Engineer: The target is a peptidyl-prolyl cis-trans isomerase from the PACMAD clade.

Target sequence: MALSGRRRSVPLCLWLALAAATLTLTQAHEDTEAELNKITNKVFLDIQIDGKPVGRILIGLNGKAAPRTTGEKGIGKHGERLHYKGTFFTRVVTGFIIQGGDVVNNNGSGCDSIYGDKFADEDFKLHHKLGVVSMVNEVNILPDGQRKAVKDTNGSQFFITVADTPKTRGLDGQHVVFGRVISGMDVVHKIEALGNFNMAETGQKGRVLIANSGELPMSDELK

Starting minibinder: MERRFKLTPAEKESLRREAEFKLRIAKEKGNENLIEALEEILREVDEGDGEAEDFRAIYFLLFQ

This is the structural model for those sequences.
């Protein structure tokens, strides 16, 4: 008797849940480019090169365009993981990108295991241009030692674009843009000016240290 | 020993072959951004400035 009544109620509840999900998707579809480019959080990186302070990079996060990546399921997991203090910028490709944020190995090798700290790519809503901040997918180390990117595996590593060229735009659809440099591009270019390097391939000592990092209150920046 | 980071002829041929293969795939899929990126890369490979590892890094990021 009670199961028959519940069976009738379940179909109605299912239709209400489907209607609610449809409304949510419709509202997300109406987001404008201005809303997608909105800065929702500010984070800073204080940079040292060879032990000497060279300035601050201030990054605005695009929480509307990349809510999973910028939120607690992504790089915002455990507020301390937005704090890249003590990590290096581990790779420079001049005229293209600088890369950092390897909180696991601090050398650009990324995670060599498949454990539950990774998150999938979300929709690629923002395009790559000069001064954007975008995710580096994690890699597998194959049995022969080769490194292969694993789609839908984001960890903590990121890159900052240092140019706006065809190669820059070629990153679209492959990496989730989640922020932009709002001040300190001169510091970014000082890092780039060191020339090409890759700690993961060469074993070179880290030269570009994130000496301090953190999040700034939006109210302080908006006064 | 050159300090200006010049590609050897073998490196040029290897990088060009890889870019041409990837360009064919990008054209089949109609990915205009990757087409333009690979055309730029081909021009840069032909100029011969840079290190082979830098081009491989670009390929790695462009092709996930």

Analyst: Every structure and binding effect discussed here is inferred by computation rather than measured.

Engineer: What does Phe60→Trp do in the binder's third helix?

Analyst: The variant ranks far lower than the start. Phe60 rests against the target's Val139, whereas the tryptophan version cannot be placed reliably. The larger ring may not suit this arrangement, though that lone contact explains little.

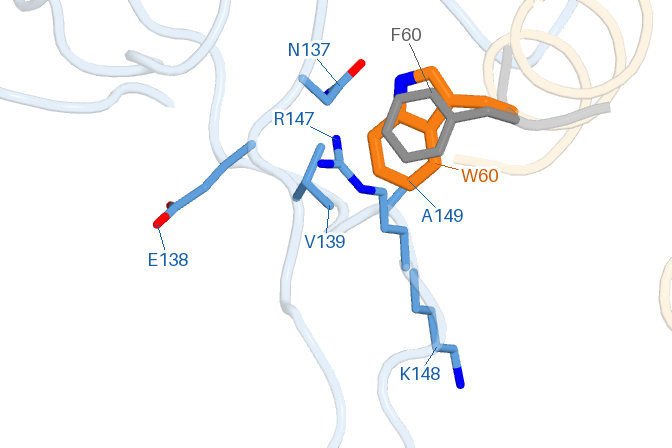
Phe60→Trp near target Asn137, Glu138 and Val139, with the old side chain gray, the new one orange and target residues blue. These views use one predicted model apiece and draw its polar contacts as dashes; the description keeps to bonds found in a majority of the models.

Engineer: And Glu40→Gln, in the second helix?

Analyst: It is predicted to bind much more weakly, with no dependable binding position. Glu40 touches target Pro166, forms a salt bridge with Lys167 and hydrogen-bonds to that lysine's backbone. Glutamine is similar in size but neutral, so the missing charge is the likely cause.

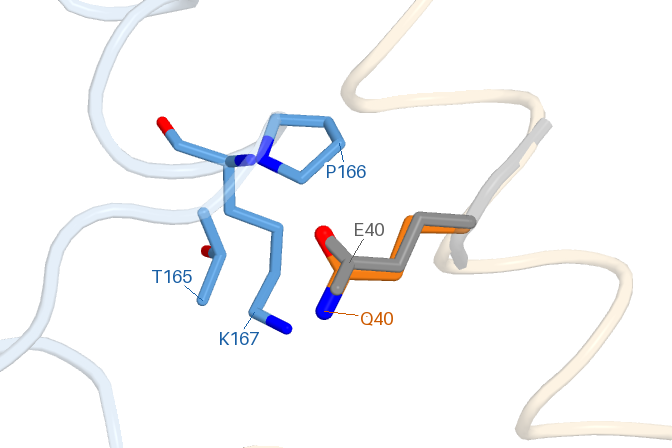
Glu40→Gln overlaid on the earlier pose, beside target Pro166 and Lys167.

Engineer: What about Leu34→Arg/Glu40→Lys, both in that helix?

Analyst: This ranks far lower, and its placement is uncertain. Arginine replaces a leucine lying against target Gly170, while lysine puts a positive charge where Glu40 pairs with target Lys167. Repulsion is plausible, but either swap could be responsible.

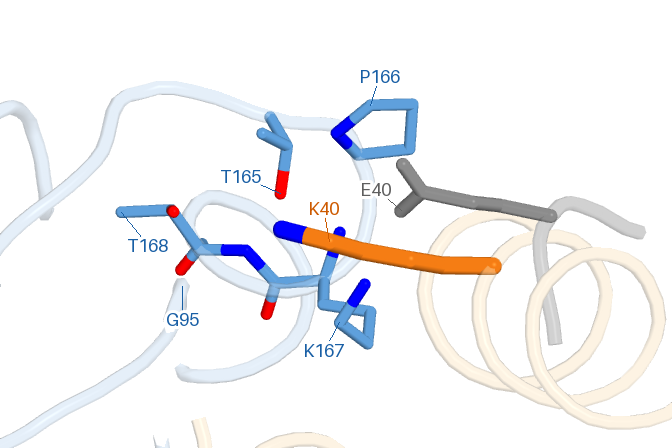
Glu40→Lys overlaid on the earlier pose, near target Pro166 and Lys167.

Engineer: How does Leu61→Phe fare, in the third helix?

Analyst: It is predicted to bind more tightly and becomes the working design. Leu61 contacts target Phe96, Ile97 and His175, but the binder shifts and Phe61 meets Lys167, Gly170 and Leu171 instead, a patch that seems to suit a broad hydrophobic side chain.

The binder's Ala57 now reaches target Phe96, Arg56 and Glu53 engage Asn196, and Glu53 escapes the like charge of Glu201. Binder Leu34 leaves Gly170, and Glu40 loses its hydrogen bond to the Lys167 backbone. The gain may come from this whole rearrangement.

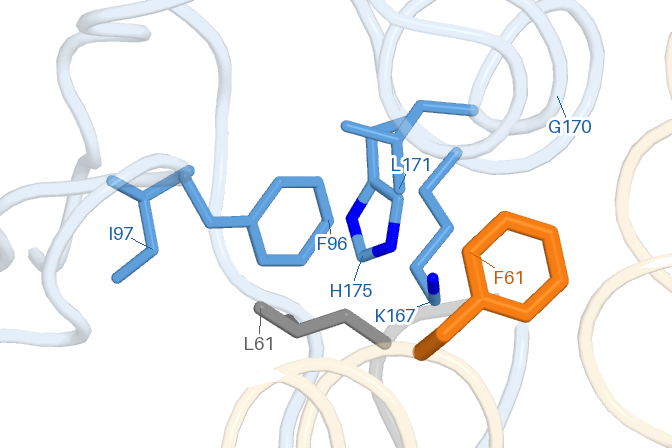
Leu61→Phe among target Phe96, Ile97, Lys167, Gly170, Leu171 and His175.

Engineer: What happens with Asn33→Glu/Gln64→Asp?

Analyst: The pair ranks far below the working design and yields no trustworthy complex. Asn33, in the second helix, touches target Arg169. Gln64, at the binder's tip, hydrogen-bonds to target Asn137 and makes a backbone hydrogen bond with Arg91. The shorter, charged aspartate might disturb this network, but the swaps cannot be separated.

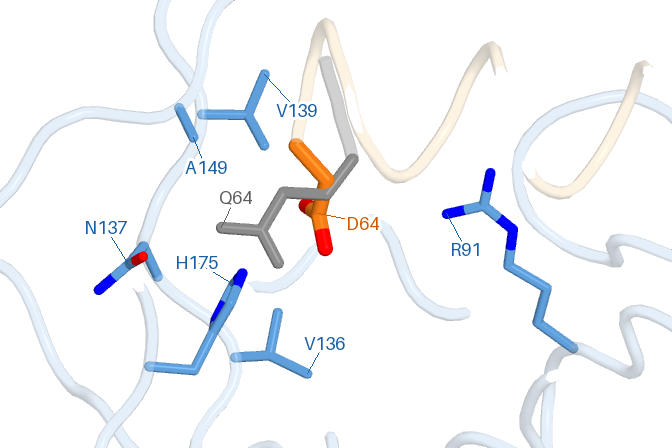
Gln64→Asp overlaid on the earlier pose, near target Arg91, Asn137 and His175.

Engineer: And Asn33→Ser/Phe60→Lys?

Analyst: Predicted binding is much weaker, with the placement unresolved. In the working design, Phe60 nestles among target Arg91, Phe96, Ile97 and Phe159. Lysine would bring a positive charge into a largely hydrophobic pocket beside an arginine. That looks costly, although shortening Asn33 next to target Arg169 may contribute.

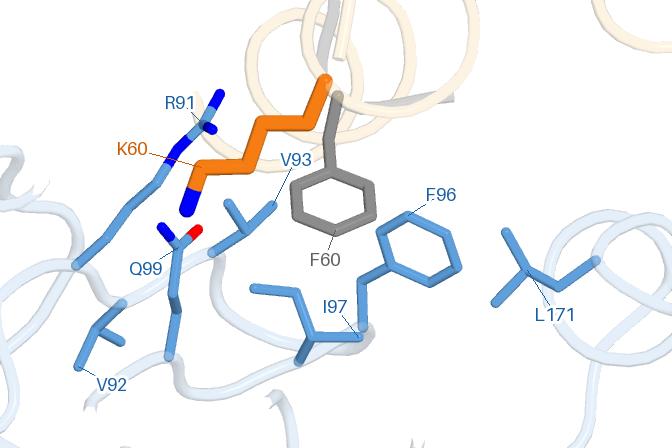
Phe60→Lys overlaid on the earlier pose, near target Arg91, Phe96 and Ile97.

Engineer: Where does Arg56→Phe/Ile58→Gln, in the third helix, come out?

Analyst: It ranks lower, and the binder adopts another pose. Arg56 leans on target Asn196, while Phe56 finds no lasting partner. Ile58 only grazes target Lys167, and Gln58 makes a backbone hydrogen bond with Arg91. That bond apparently does not offset what the rearrangement costs.

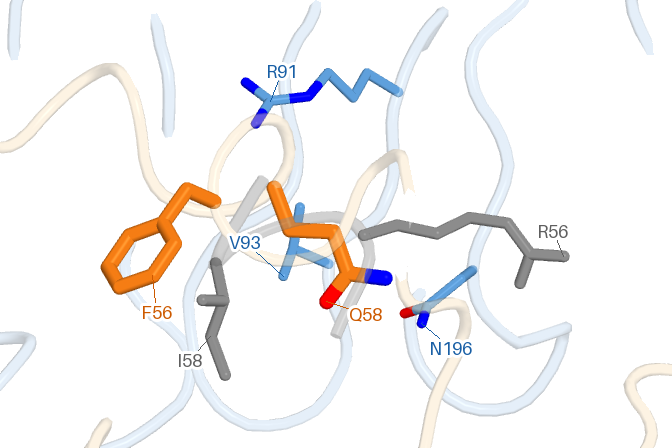
Arg56→Phe/Ile58→Gln with the old binder overlaid on the new pose, near target Arg91, Val93 and Asn196.

Engineer: What does Ala57→Ile/Phe61→Met do in the same helix?

Analyst: This variant ranks higher, and both swaps enter the working design. Ile57 keeps alanine's contacts with target Phe96 and Lys167 while offering more hydrophobic surface. Flexible Met61 retains target Lys167, Gly170 and Leu171 and adds Phe96, and binder Phe60 now reaches Leu171 too.

A snugger fit probably outweighs losing binder Glu40's contact with Pro166 and Glu53's hydrogen bond to Asn196. Neither swap can take the credit alone.

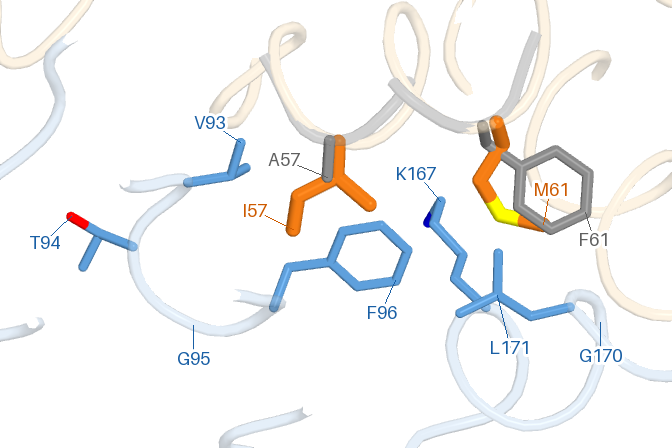
Ala57→Ile/Phe61→Met beside target Phe96, Lys167, Gly170 and Leu171.

Engineer: What about Glu2→Ser/Phe60→Trp?

Analyst: Tighter binding is predicted, so this becomes the working design. Position 2, in the binder's opening loop, has no persistent target contact either way. Trp60 keeps phenylalanine's contacts with target Arg91, Phe96, Ile97, Phe159 and Leu171, and adds Val93 and His175. It also hydrogen-bonds to Gln99, which phenylalanine's ring cannot do.

That suggests tryptophan drives the gain, though it is not isolated here. The same swap ranks far lower in the starting design, where position 60 faces target Val139, so its value seems to depend on the pose and neighboring residues.

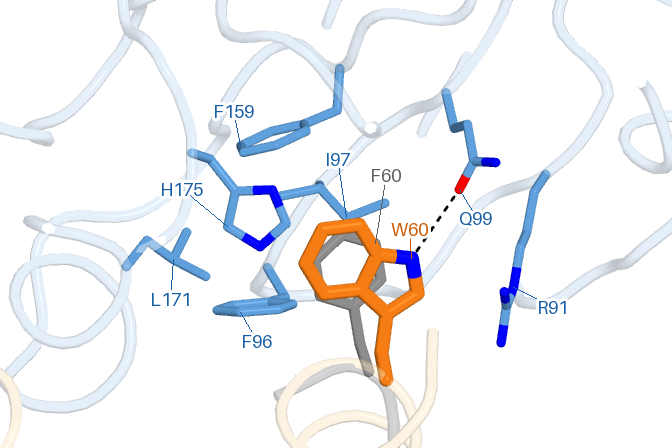
Phe60→Trp among target Arg91, Phe96, Ile97, Gln99, Phe159, Leu171 and His175.

Engineer: How about Ile41→Val, in the second helix?

Analyst: It ranks far lower. Ile41 lies against target Lys167, and valine, one carbon smaller, does not hold that contact. The binder shifts, and its Met61 leaves target Gly170. Isoleucine's extra reach probably helps seat both helices.

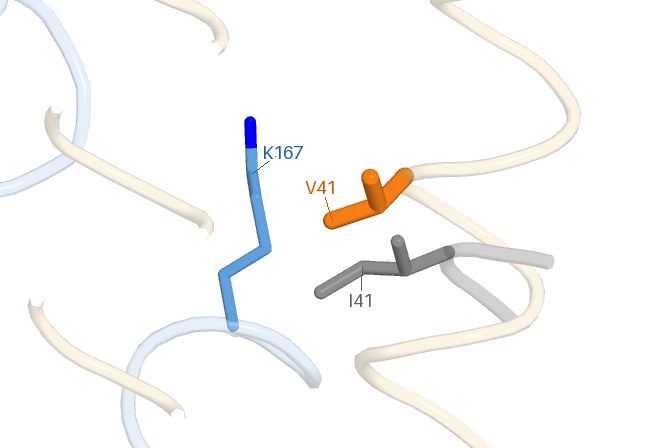
Ile41→Val beside target Lys167.

Engineer: And Glu44→Ile/Glu53→Gly?

Analyst: The result is much weaker predicted binding, without a reliable arrangement. Isoleucine cannot keep the salt bridge from Glu44, in the second helix, to target Lys167. Glu53 only brushes target Thr94 and Asn196, but glycine could loosen the third helix. Either might matter.

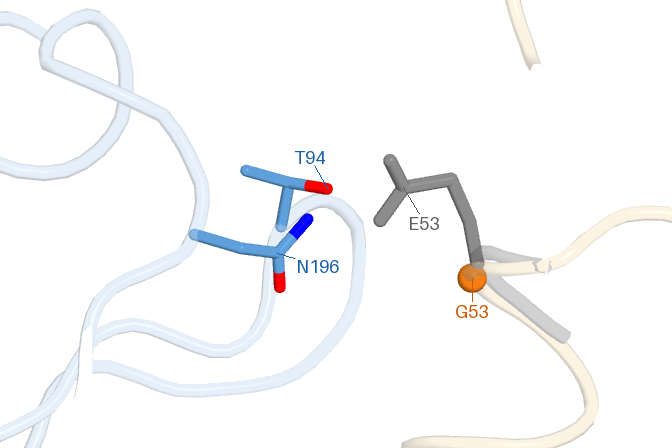
Glu53→Gly overlaid on the earlier pose, near target Thr94 and Asn196.

Engineer: What comes of Glu36→Asp/Glu53→Ala?

Analyst: This too ranks far lower and cannot be positioned with confidence. Glu36, in the second helix, touches target Pro166, which aspartate may be too short to reach. Alanine favors helices, so a loosened third helix would not explain both swaps at 53. Losing that glutamate's charge might, but neither is tested alone.

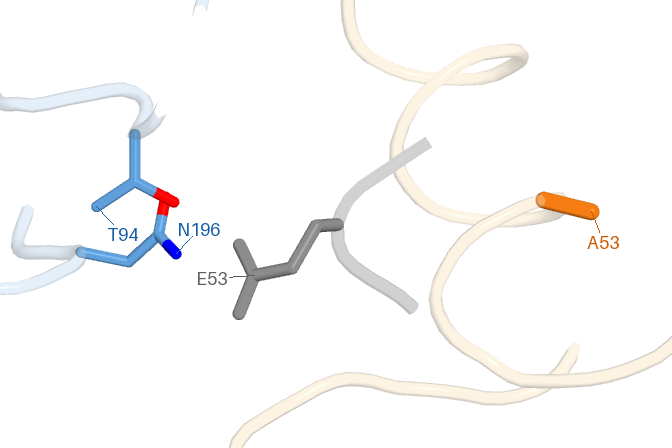
Glu53→Ala overlaid on the earlier pose, near target Thr94 and Asn196.

Engineer: What about Lys22→Met/Ile57→Ala?

Analyst: The variant is predicted to bind far more weakly, and its position is unclear. Lys22, in the first helix, makes no regular target contact. Ile57 covers target Val93, Phe96 and Lys167, so alanine could leave a gap. Earlier designs tolerate alanine there, however, so its neighbors or the swap at 22 may matter.

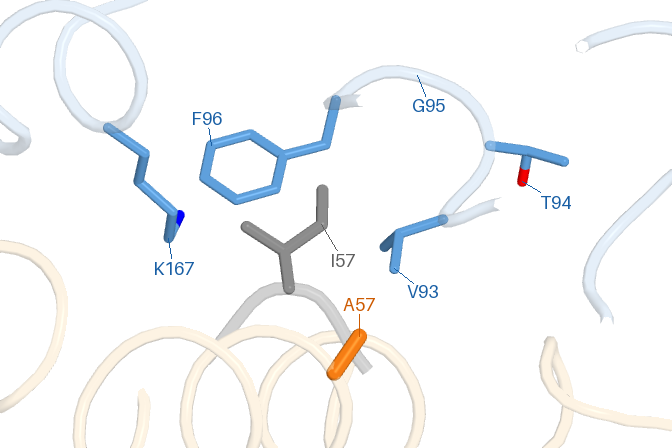
Ile57→Ala overlaid on the earlier pose, near target Val93, Phe96 and Lys167.

Engineer: And Lys29→Val, in the first helix?

Analyst: It ranks far lower, with no credible placement. Lys29 has no consistent partner on the target, so contacts do not explain this. Valine's poorer fit in helices might disturb the binder's own fold.

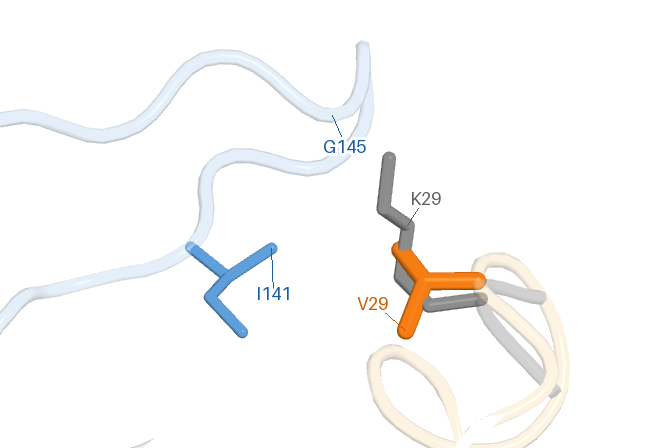
Lys29→Val overlaid on the earlier pose, with target Ile141 and Gly145.

Engineer: How does Ala37→Val/Glu53→Asn fare?

Analyst: Binding is expected to be much weaker, and the complex is poorly defined. Ala37, in the second helix, skims target Pro166, Lys167 and Gly170, where branched valine may be crowded. Asn53 drops the negative charge near target Thr94 and Asn196, again alongside another swap, so the cause stays open.

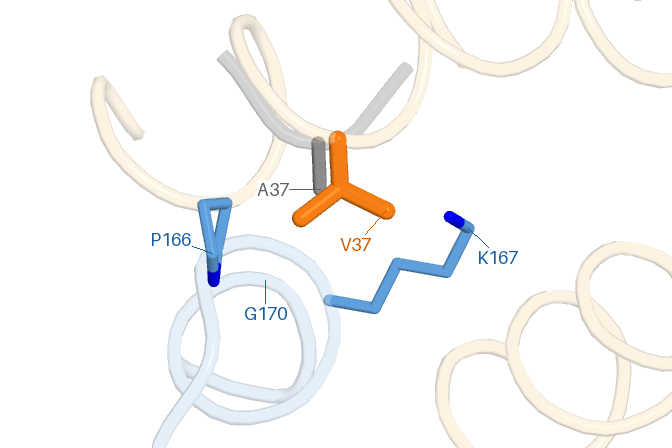
Ala37→Val overlaid on the earlier pose, beside target Pro166, Lys167 and Gly170.

Engineer: Which design is best overall?

Analyst: The one carrying Glu2→Ser/Ala57→Ile/Phe60→Trp/Leu61→Met. It ranks far higher than the start, and its interface is predicted with confidence.

Its sequence is: MSRRFKLTPAEKESLRREAEFKLRIAKEKGNENLIEALEEILREVDEGDGEAEDFRIIYWMLFQ

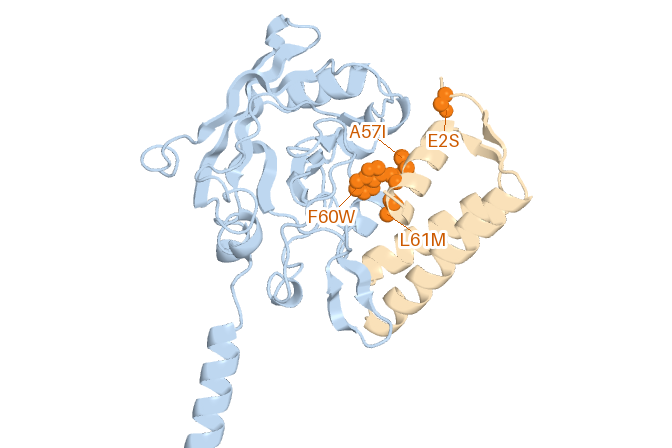
The final complex, with the target pale blue, the binder pale orange and side chains that differ from the start as orange spheres.

Engineer: What does this target want from a binder?

Analyst: The predictions favor a hydrophobic face on the third helix. In the final pose, Trp60 fills the pocket around target Phe96, Ile97 and Phe159 and hydrogen-bonds to Gln99. Ile57 and Met61 supply branched and flexible nonpolar side chains against Phe96 and Lys167.

On the second helix, they favor acidic Glu40 and Glu44 pairing with target Lys167, and Ile41 reaching that same lysine. Around the rim, polar binder residues hold the edges: Asn31 and Asn33 at target Asp172, Arg56 at Asn196, and Gln64 at Arg91 and His175.

The clearest things to avoid are neutralizing position 40, shortening 41 and placing valine at 29. Paired swaps also caution, less firmly, against a charge at 60, extra bulk at 37, alanine at 57 and replacing Glu44 or Glu53.